The target was a KaiC-like domain-containing protein from unclassified Thermoplasmata, possibly a single domain of it: MTSAEDLFYYQSTLILMPSIEYNNVITQLPKKLSEKKICYVTLNKTKASLIDLFNKAEINTENIVFIDAITKSISQVENTKNCYLVSSPQALTELSIVITEVLQQKFDYLIFDLLTTLMIYQREEEPVIRFISNIVNKIKTSDCKGIFYILNIKKHEALIEESFMVMDKILDSKYITLQEVTQ

The starting binder was a nanobody, numbered sequentially here rather than by an antibody scheme: QVQLVESGGGLAKPGGSLRLSCVATGTGFIMLLVGWYRQAPGKDRELVAEIRPNGDINYADSVKGRFTISRDDAKNAVYLQMSDLKSEDTAVYYCNIEILSLEEDLNAIFEYWGQGTRVTVSS

In silico complex, binder last:
């Protein structure tokens, strides 16, 4: 296991993980990006839940701007500082527009947490794949690197395979959670 | 720990009705995507019906107008009301639920399958 610059050398990286490793990955990966400016797109956990988790893991959240596409779908909330709200994970056009606008602020990384949620909310796979391709292309035109989480759930194997075709690099989550070997 | 408990299968006559039930046991989760699948002898498992978190329902063409899926999130339950049953509906029916675990150490989406309940439609 090497530095974040080595792991995320490519413009887009897909992190494939089993469900049981999700909580570990989402806390370990941001630790490798300490002090980097991050645009965090969340479709699985609310921003409030992530902040609580990151604080417990001693991750500094001051450099993170959130795009939260889940909180409005489950509760009554208003926009907050450093958080842009999207109606639901189903609202792909709204989400794409918000990502484009927020990326104008210049970030080192975009983290997409997680692609699996798109299929839970979308009836058809094609709009989801087209959305993913669009976001990857936006990242290529910016000075930003994209990190995309996906769960290894067999029912969603088609999404996993199509995501492989769009990304520059695929990493097994074990490369995020392994300790570095020192000489 | 989540377990799925299925019930309501059995023998029916053509034109008859059955109601399948699936209850996800345990606490500390919410249901996201819920559905019913079936597998007839010698065939692949196929989707029958599913309900997404936003309430969108998808039915297989072969069951539209005859089957109704519903969910009760307070009881962590999923139901399939089968009406106007046909011999081609004979299969093992499986409940499938994707949940969001709210437990601090898990906090992830998990997929569960029921053990299956047999439905036989014969004259």
């Amino acid at each position: 296991m090497t530095s974040a610059e080595d792991l995320f050398y490519y413009q887009s990286t897909l992190i494939l993980m089993p469900s049981i490793e999700y909580n570990n990955v989402i806390t370990q990966l941001p630790k490798k990006l300490s002090e980097k400016k991050i645009c965090y797109v969340t479709l699985n956990k609310t921003k409030a839940s992530l902040i609580d988790l990151f604080n417990k893991a001693e991750i500094n959240t001051e450099n993170i701007v959130f795009i939260d596409a889940i909180t409005k779908s489950i509760s009554q909330v208003e926009n907050t500082k450093n958080c842009y709200l999207v109606s639901s994970p189903q609202a792909l056009t709204e989400l794409s527009i918000v990502i484009t606008e927020v990326l104008q602020q210049k970030f080192d990384y975009l983290i997409f947490d997680l692609l699996t949620t798109l299929m839970i909310y979308q009836r058809e796979e094609e709009p989801v794949i087209r959305f993913i391709s669009n976001i990857v292309n936006k990242i290529k035109t910016s000075d930003c690197k994209g990190i995309f989480y996906i769960l290894n759930i067999k029912k969603h194997e088609a999404l996993i395979e199509e995501s492989f075709m769009v990304m520059d690099k695929i990493l097994d989550s074990k490369y995020i959670t392994l300790q570095e070997v020192t000489q | 720990q989540v377990q799925l408990v299925e019930s309501g299968g059995g023998l029916a006559k053509p034109g008859g009705s059955l109601r399948l039930s699936c209850v996800a046991t345990g606490t500390g989760f919410i249901m996201l995507l819920v559905g019913w699948y079936r597998q007839a002898p010698g065939k692949d498992r196929e989707l029958v019906a599913e309900i997404r978190p936003n309430g969108d329902i998808n039915y297989a063409d072969s069951v539209k107008g005859r089957f109704t899926i519903s969910r009760d999130d307070a009881k962590n339950a999923v139901y399939l009301q089968m009406s106007d049953l046909k011999s081609e509906d004979t299969a093992v029916y499986y409940c499938n639920i994707e949940i969001l675990s709210l437990e601090e150490d898990l906090n992830a989406i998990f997929e569960y399958w029921g053990q299956g309940t047999r439905v036989t439609v014969s004259s």

The site took in helical target residues (S19, I20, Y22, N23, K56, T117, I120, Y121), the strand residue L151, and loop residues including N44, K45, Q90, R123 and I153 through H156. The binder met it mainly with its three CDR loops. Every structure and every effect on binding below was computed, not measured.

## Variant 1: positions 32 and 96

L to N at position 32, with N to S at 96, was predicted to hurt binding badly. The variant could not be placed reliably on the target. In the incumbent, the best design so far, CDR1's L32 lay against target I120 and CDR3's N96 hydrogen-bonded to target K155. Losing either the greasy contact or the amide's reach could have been responsible.

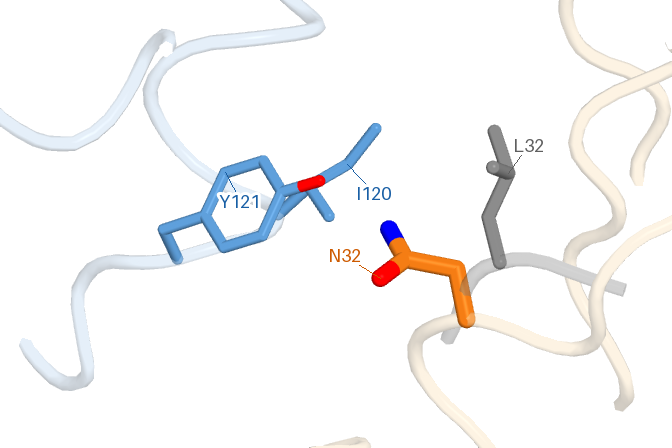
L to N at binder position 32 near target I120 and Y121, with the old side chain gray, the new one orange and target residues blue. Dashes in these pictures mark polar contacts in a single prediction; only those that persist from model to model count as bonds in the text.

## Variant 2: positions 33 and 100

With L to F at position 33 and L to H at 100, the binder became much weaker in the prediction, with no dependable bound structure. CDR1's L33 had only grazed target I120, K155 and H156, and CDR3's L100 had grazed N44. Such light contacts did not explain the result, though the rings may have fitted poorly.

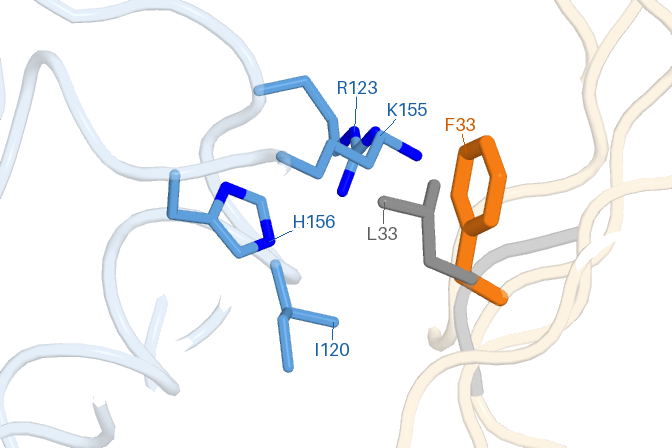
L to F at position 33, with target I120, R123, K155 and H156.

## Variant 3: position 107

N to E at position 107 raised predicted affinity. In CDR3, N107 had hydrogen-bonded to target K45 through both backbone and side chain. E107 kept the backbone bond, added another to target N23, and formed a salt bridge with K45. Pairing a negative charge with that lysine probably supplied the gain. This variant became the incumbent.

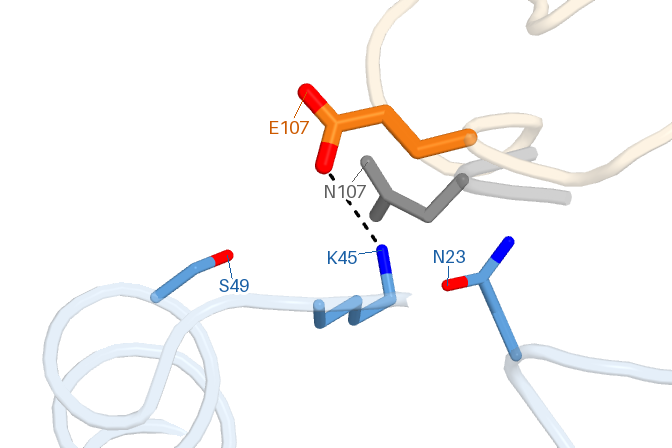
N to E at position 107, with target N23, K45 and S49.

## Variant 4: positions 106 and 110

L to N at position 106 and F to H at 110 seemed, computationally, to do great harm, leaving the binder's placement uncertain. In CDR3, L106 had brushed target I20 and N23, while F110 rested on S19 and I20. Both replacements put polar groups near an isoleucine, which plausibly cost hydrophobic contact.

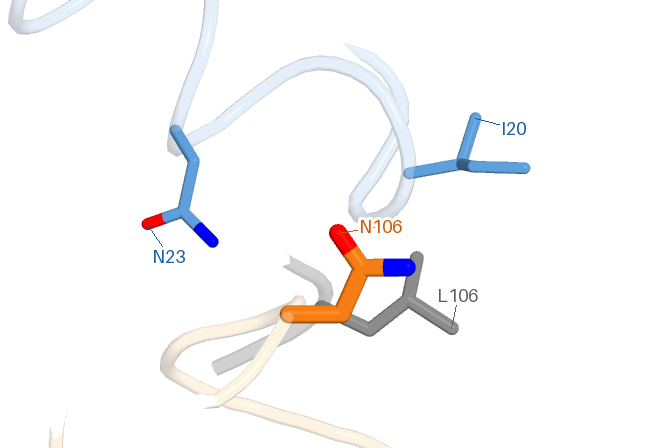
L to N at position 106, with target I20 and N23.

## Variant 5: positions 33 and 107

L to F at position 33, with E to P at 107, was expected to impair binding severely. No trustworthy complex emerged. The incumbent's L33 lay against target I120, and E107 held N23 and K45. Proline has neither a charge nor a backbone NH, but F33 had also appeared in variant 2, so either could have been at fault.

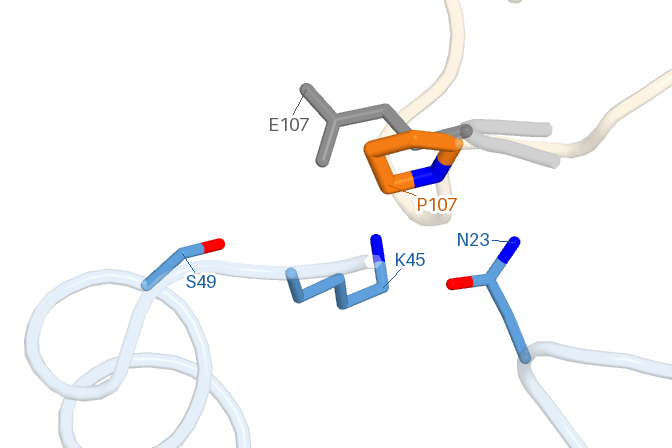
E to P at position 107, laid onto the earlier design's pose, with target N23, K45 and S49.

## Variant 6: position 58

Once N to Y at position 58 was introduced, modelled binding was neither tighter nor weaker. The CDR2 asparagine had hardly reached target R123, whereas the tyrosine lay against it. Binder R52 meanwhile lost its hydrogen bond to the backbone of target Q122, perhaps cancelling the benefit. The incumbent stayed.

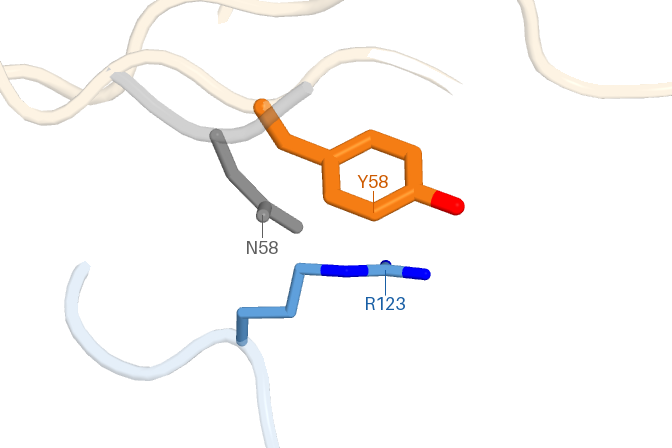
N to Y at position 58, with target R123.

## Variant 7: positions 33 and 105

L to D at position 33, with D to N at 105, sent predicted affinity far down, and the complex could not be modelled with confidence. L33 had covered target I120, while CDR3's D105 only skimmed N23. A carboxylate against isoleucine was the likelier problem, although the two replacements were not separated.

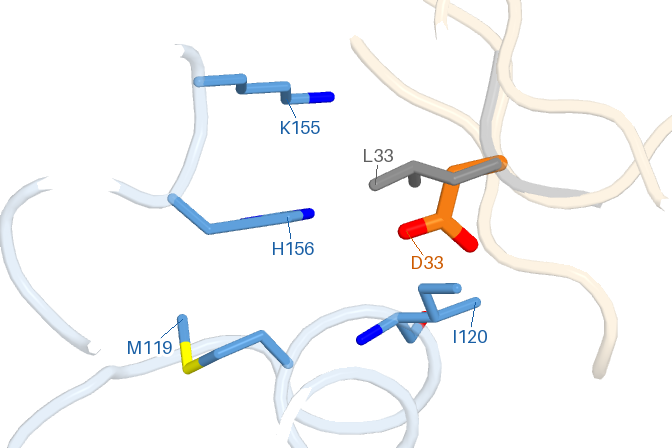
L to D at position 33, laid onto the earlier design's pose, with target M119, I120, K155 and H156.

## Variant 8: positions 32 and 110

L to G at position 32 and F to L at 110 appeared very damaging in the prediction, which settled on no reliable arrangement. Glycine removed the side chain that had met target I120, and leucine offered less surface than F110 to S19 and I20. Either loss might have sufficed.

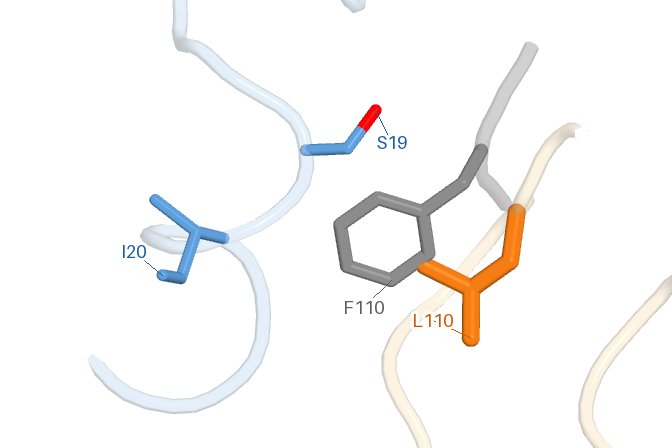
F to L at position 110, with target S19 and I20.

## Variant 9: position 52

R to D at position 52 was predicted to hurt binding. From CDR2, R52 had hydrogen-bonded to the target backbone from M119 through R123, skipping Y121, and leaned on Y121, Q122 and R123. The short aspartate only grazed Q90, I120 and Y121, and binder E98 lost its salt bridge to target K155. In this setting, the arginine's bonds apparently mattered.

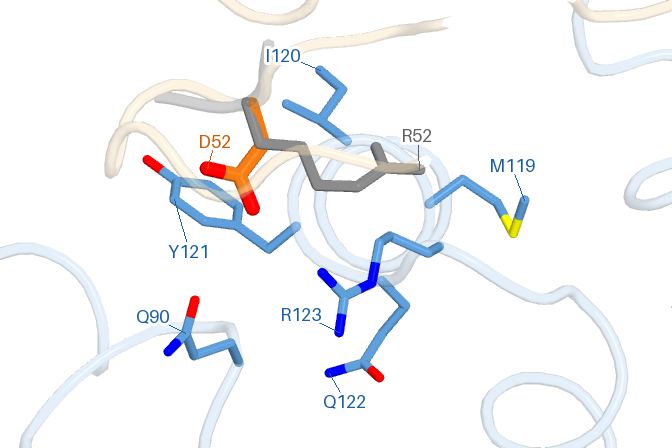
R to D at position 52, with target Q90 and M119 through R123.

## Variant 10: positions 50 and 56

With E to M at position 50 and D to A at 56, both in CDR2, the binder became weaker by computation. E50 had formed a salt bridge with target K155, but methionine found no lasting partner. D56 had skimmed Q90, and alanine instead met R123. Other contacts shifted too, with binder I109 leaving target I120. The missing salt bridge was a plausible cause, though not an isolated one.

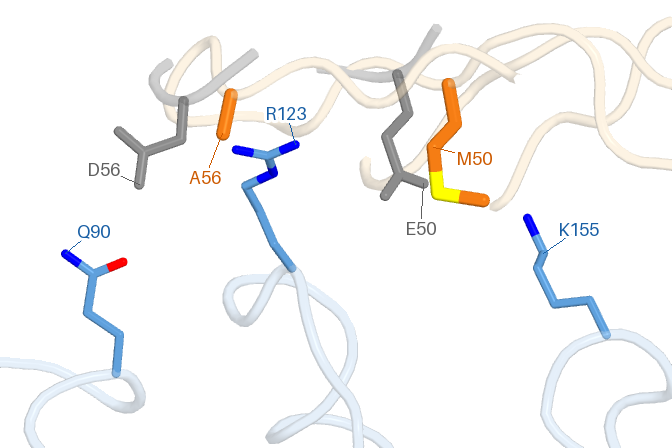
D to A at position 56 and E to M at 50, with target Q90, R123 and K155.

## Variant 11: position 56

D to N at position 56 lowered predicted affinity. The residue traded a faint contact with target Q90 for an equally faint one with R123, which did little to explain the decline.

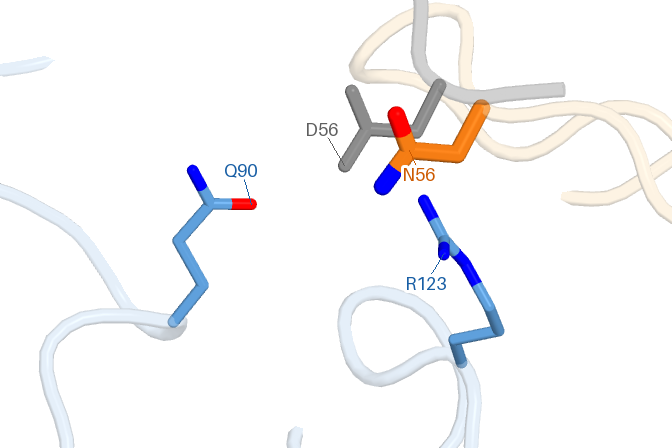
D to N at position 56, with target Q90 and R123.

## Variant 12: position 53

P to M at position 53 seemed highly harmful in the model, and no convincing complex remained. P53 had sat against target I120 and Y121. Methionine is also hydrophobic, so the proline's compact shape or its restraint on the CDR2 backbone was probably what counted.

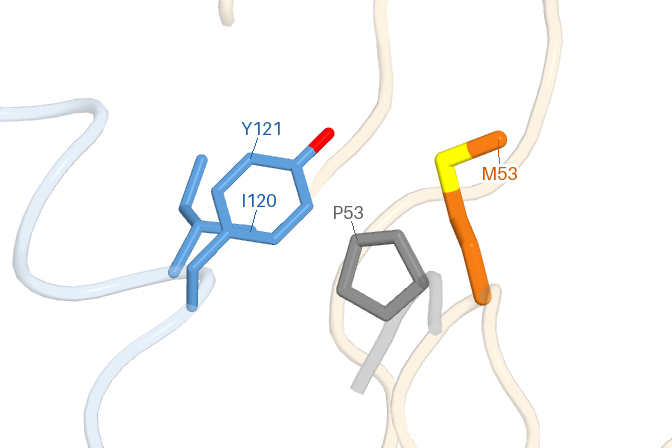
P to M at position 53, with target I120 and Y121.

## Variant 13: positions 58 and 98

N to Y at position 58, with E to L at 98, was predicted to help binding. Y58 again lay against target R123. CDR3's E98 gave up a salt bridge to K155 and a hydrogen bond to H156, and leucine nestled against I120, I153 and K155. Binder E111 also gained hydrogen bonds to the backbone of target K154 and K155.

Since Y58 alone had made little difference, L98 probably drove the gain, alone or with it. A spot between two isoleucines may suit a hydrocarbon better than a charge. Both replacements entered the incumbent.

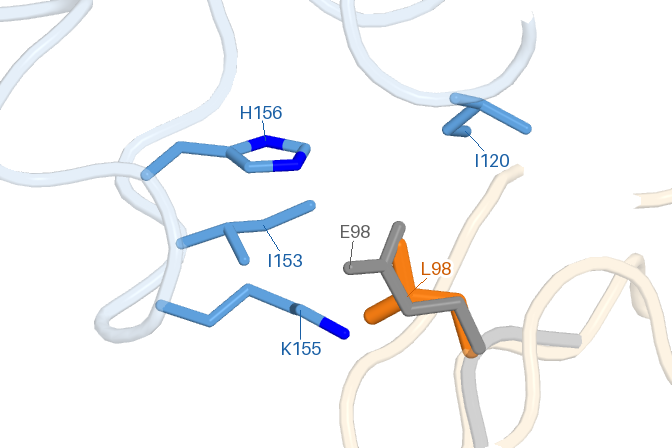
E to L at position 98, with target I120, I153, K155 and H156.

## Variant 14: positions 98 and 110

Once L to V at position 98 and F to L at 110 were introduced, the binder was expected to be far weaker and had no well-defined placement. Valine may have fallen short of target I120, I153 and K155, while position 110 again lost the ring that covered S19 and I20.

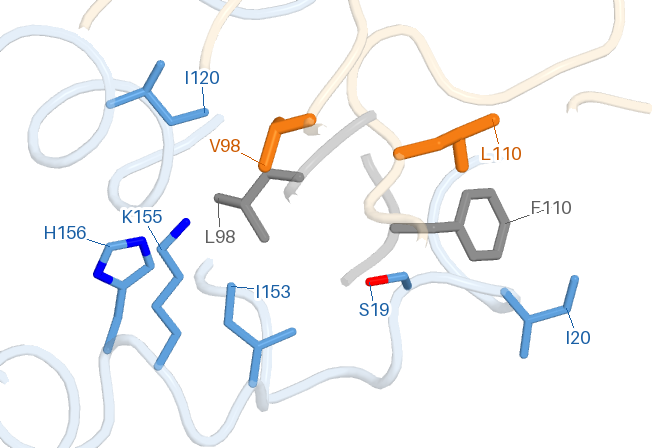
L to V at position 98 and F to L at 110, with target S19, I20, I120, I153, K155 and H156.

## Variant 15: positions 52 and 56

R to D at position 52, with D to N at 56, moved predicted affinity up. In this incumbent, R52 lacked its earlier backbone bonds and rested on target Y121 and R123, close to the latter's positive charge. D52 only brushed I120 and Y121. N56 grazed R123 where D56 had no steady partner, and binder N54 gained contact with Y121.

Each replacement had been unfavorable alone in the earlier incumbent. Removing arginine may now have relieved repulsion at little cost, or the pair may have worked by relocating a negative charge. Both were carried forward.

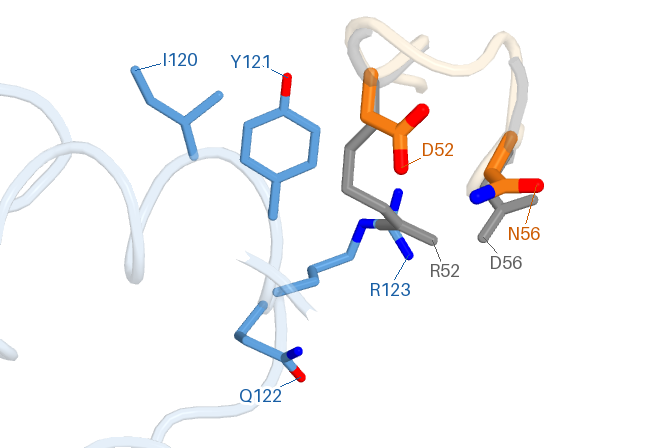
R to D at position 52 and D to N at 56, with target I120 through R123.

## Variant 16: positions 98 and 109

L to V at position 98 and I to P at 109 seemed to do severe harm in the calculation, which found no credible binding mode. CDR3's I109 had touched target I120 and L151 and made a backbone hydrogen bond to S19. Proline could have disrupted both roles, but the shorter V98 was again a suspect.

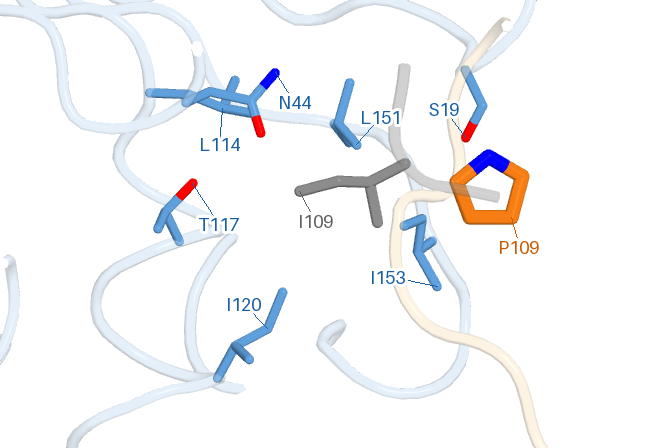
I to P at position 109, with target S19, N44, L114, T117, I120, L151 and I153.

## Variant 17: positions 102 and 107

L to N at position 102, with E to N at 107, was predicted to weaken binding. Neither residue at CDR3 position 102 held a steady target contact. N107 exchanged the salt bridge to target K45 and backbone bonds to N23 and K45 for a backbone bond to N44, and binder A108 left target Y22. This agreed with variant 3 in favoring glutamate.

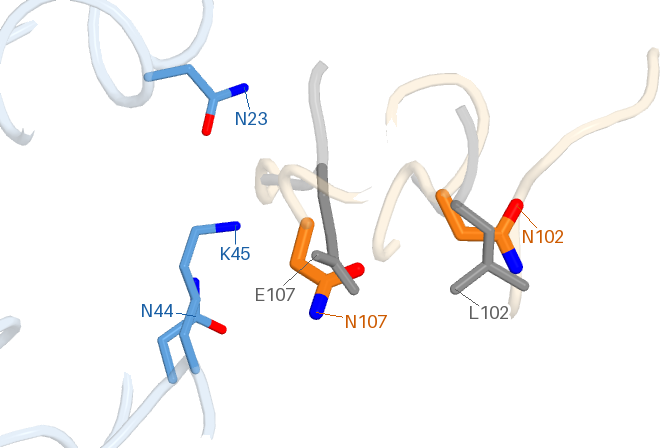
E to N at position 107 and L to N at 102, with target N23, N44 and K45.

## Variant 18: positions 58 and 105

With Y to W at position 58 and D to Y at 105, modelled binding stayed about the same. Tryptophan lay against target R123 as tyrosine had, and position 105 still only skimmed N23. Binder framework residue W113 gained contact with target K154, without evident benefit. The incumbent stayed.

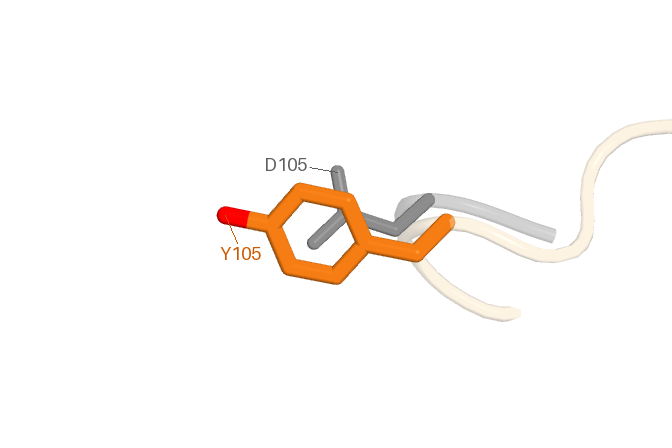
D to Y at position 105, with no target residue close enough to be drawn.

## What the predictions favored

The best design was variant 15, carrying D52, N56, Y58, L98 and E107. It had a confidently modelled interface and far better predicted binding than the start: QVQLVESGGGLAKPGGSLRLSCVATGTGFIMLLVGWYRQAPGKDRELVAEIDPNGNIYYADSVKGRFTISRDDAKNAVYLQMSDLKSEDTAVYYCNILILSLEEDLEAIFEYWGQGTRVTVSS

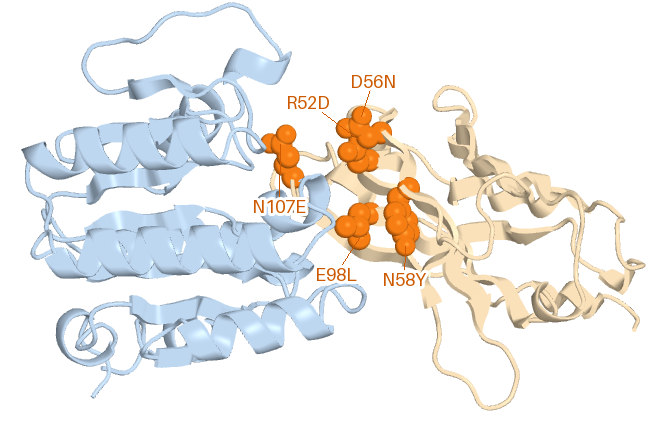
The final complex, with the target pale blue, the binder pale orange and side chains that differ from the start as orange spheres.

The predictions favored a hydrophobic center around target I120, supplied by binder L33, P53, L98 and I109, with F110 covering target S19 and I20. Around it, they favored acids facing the target's basic residues: E107 with K45, E50 with K155 and R123, and the unchanged E104 with K56. Binder N54, N96 and E111 added hydrogen bonds, and position 58 accepted either aromatic ring tried against target R123.

Variants that shrank the binder's central side chains, made them polar or put proline at 107 or 109 fared badly, although those replacements came in pairs. Replacing P53 with methionine was strongly disfavored on its own. At position 52, arginine was favored while it bonded to the target backbone; once those bonds were gone and it sat near target R123, the predictions preferred D52 together with N56.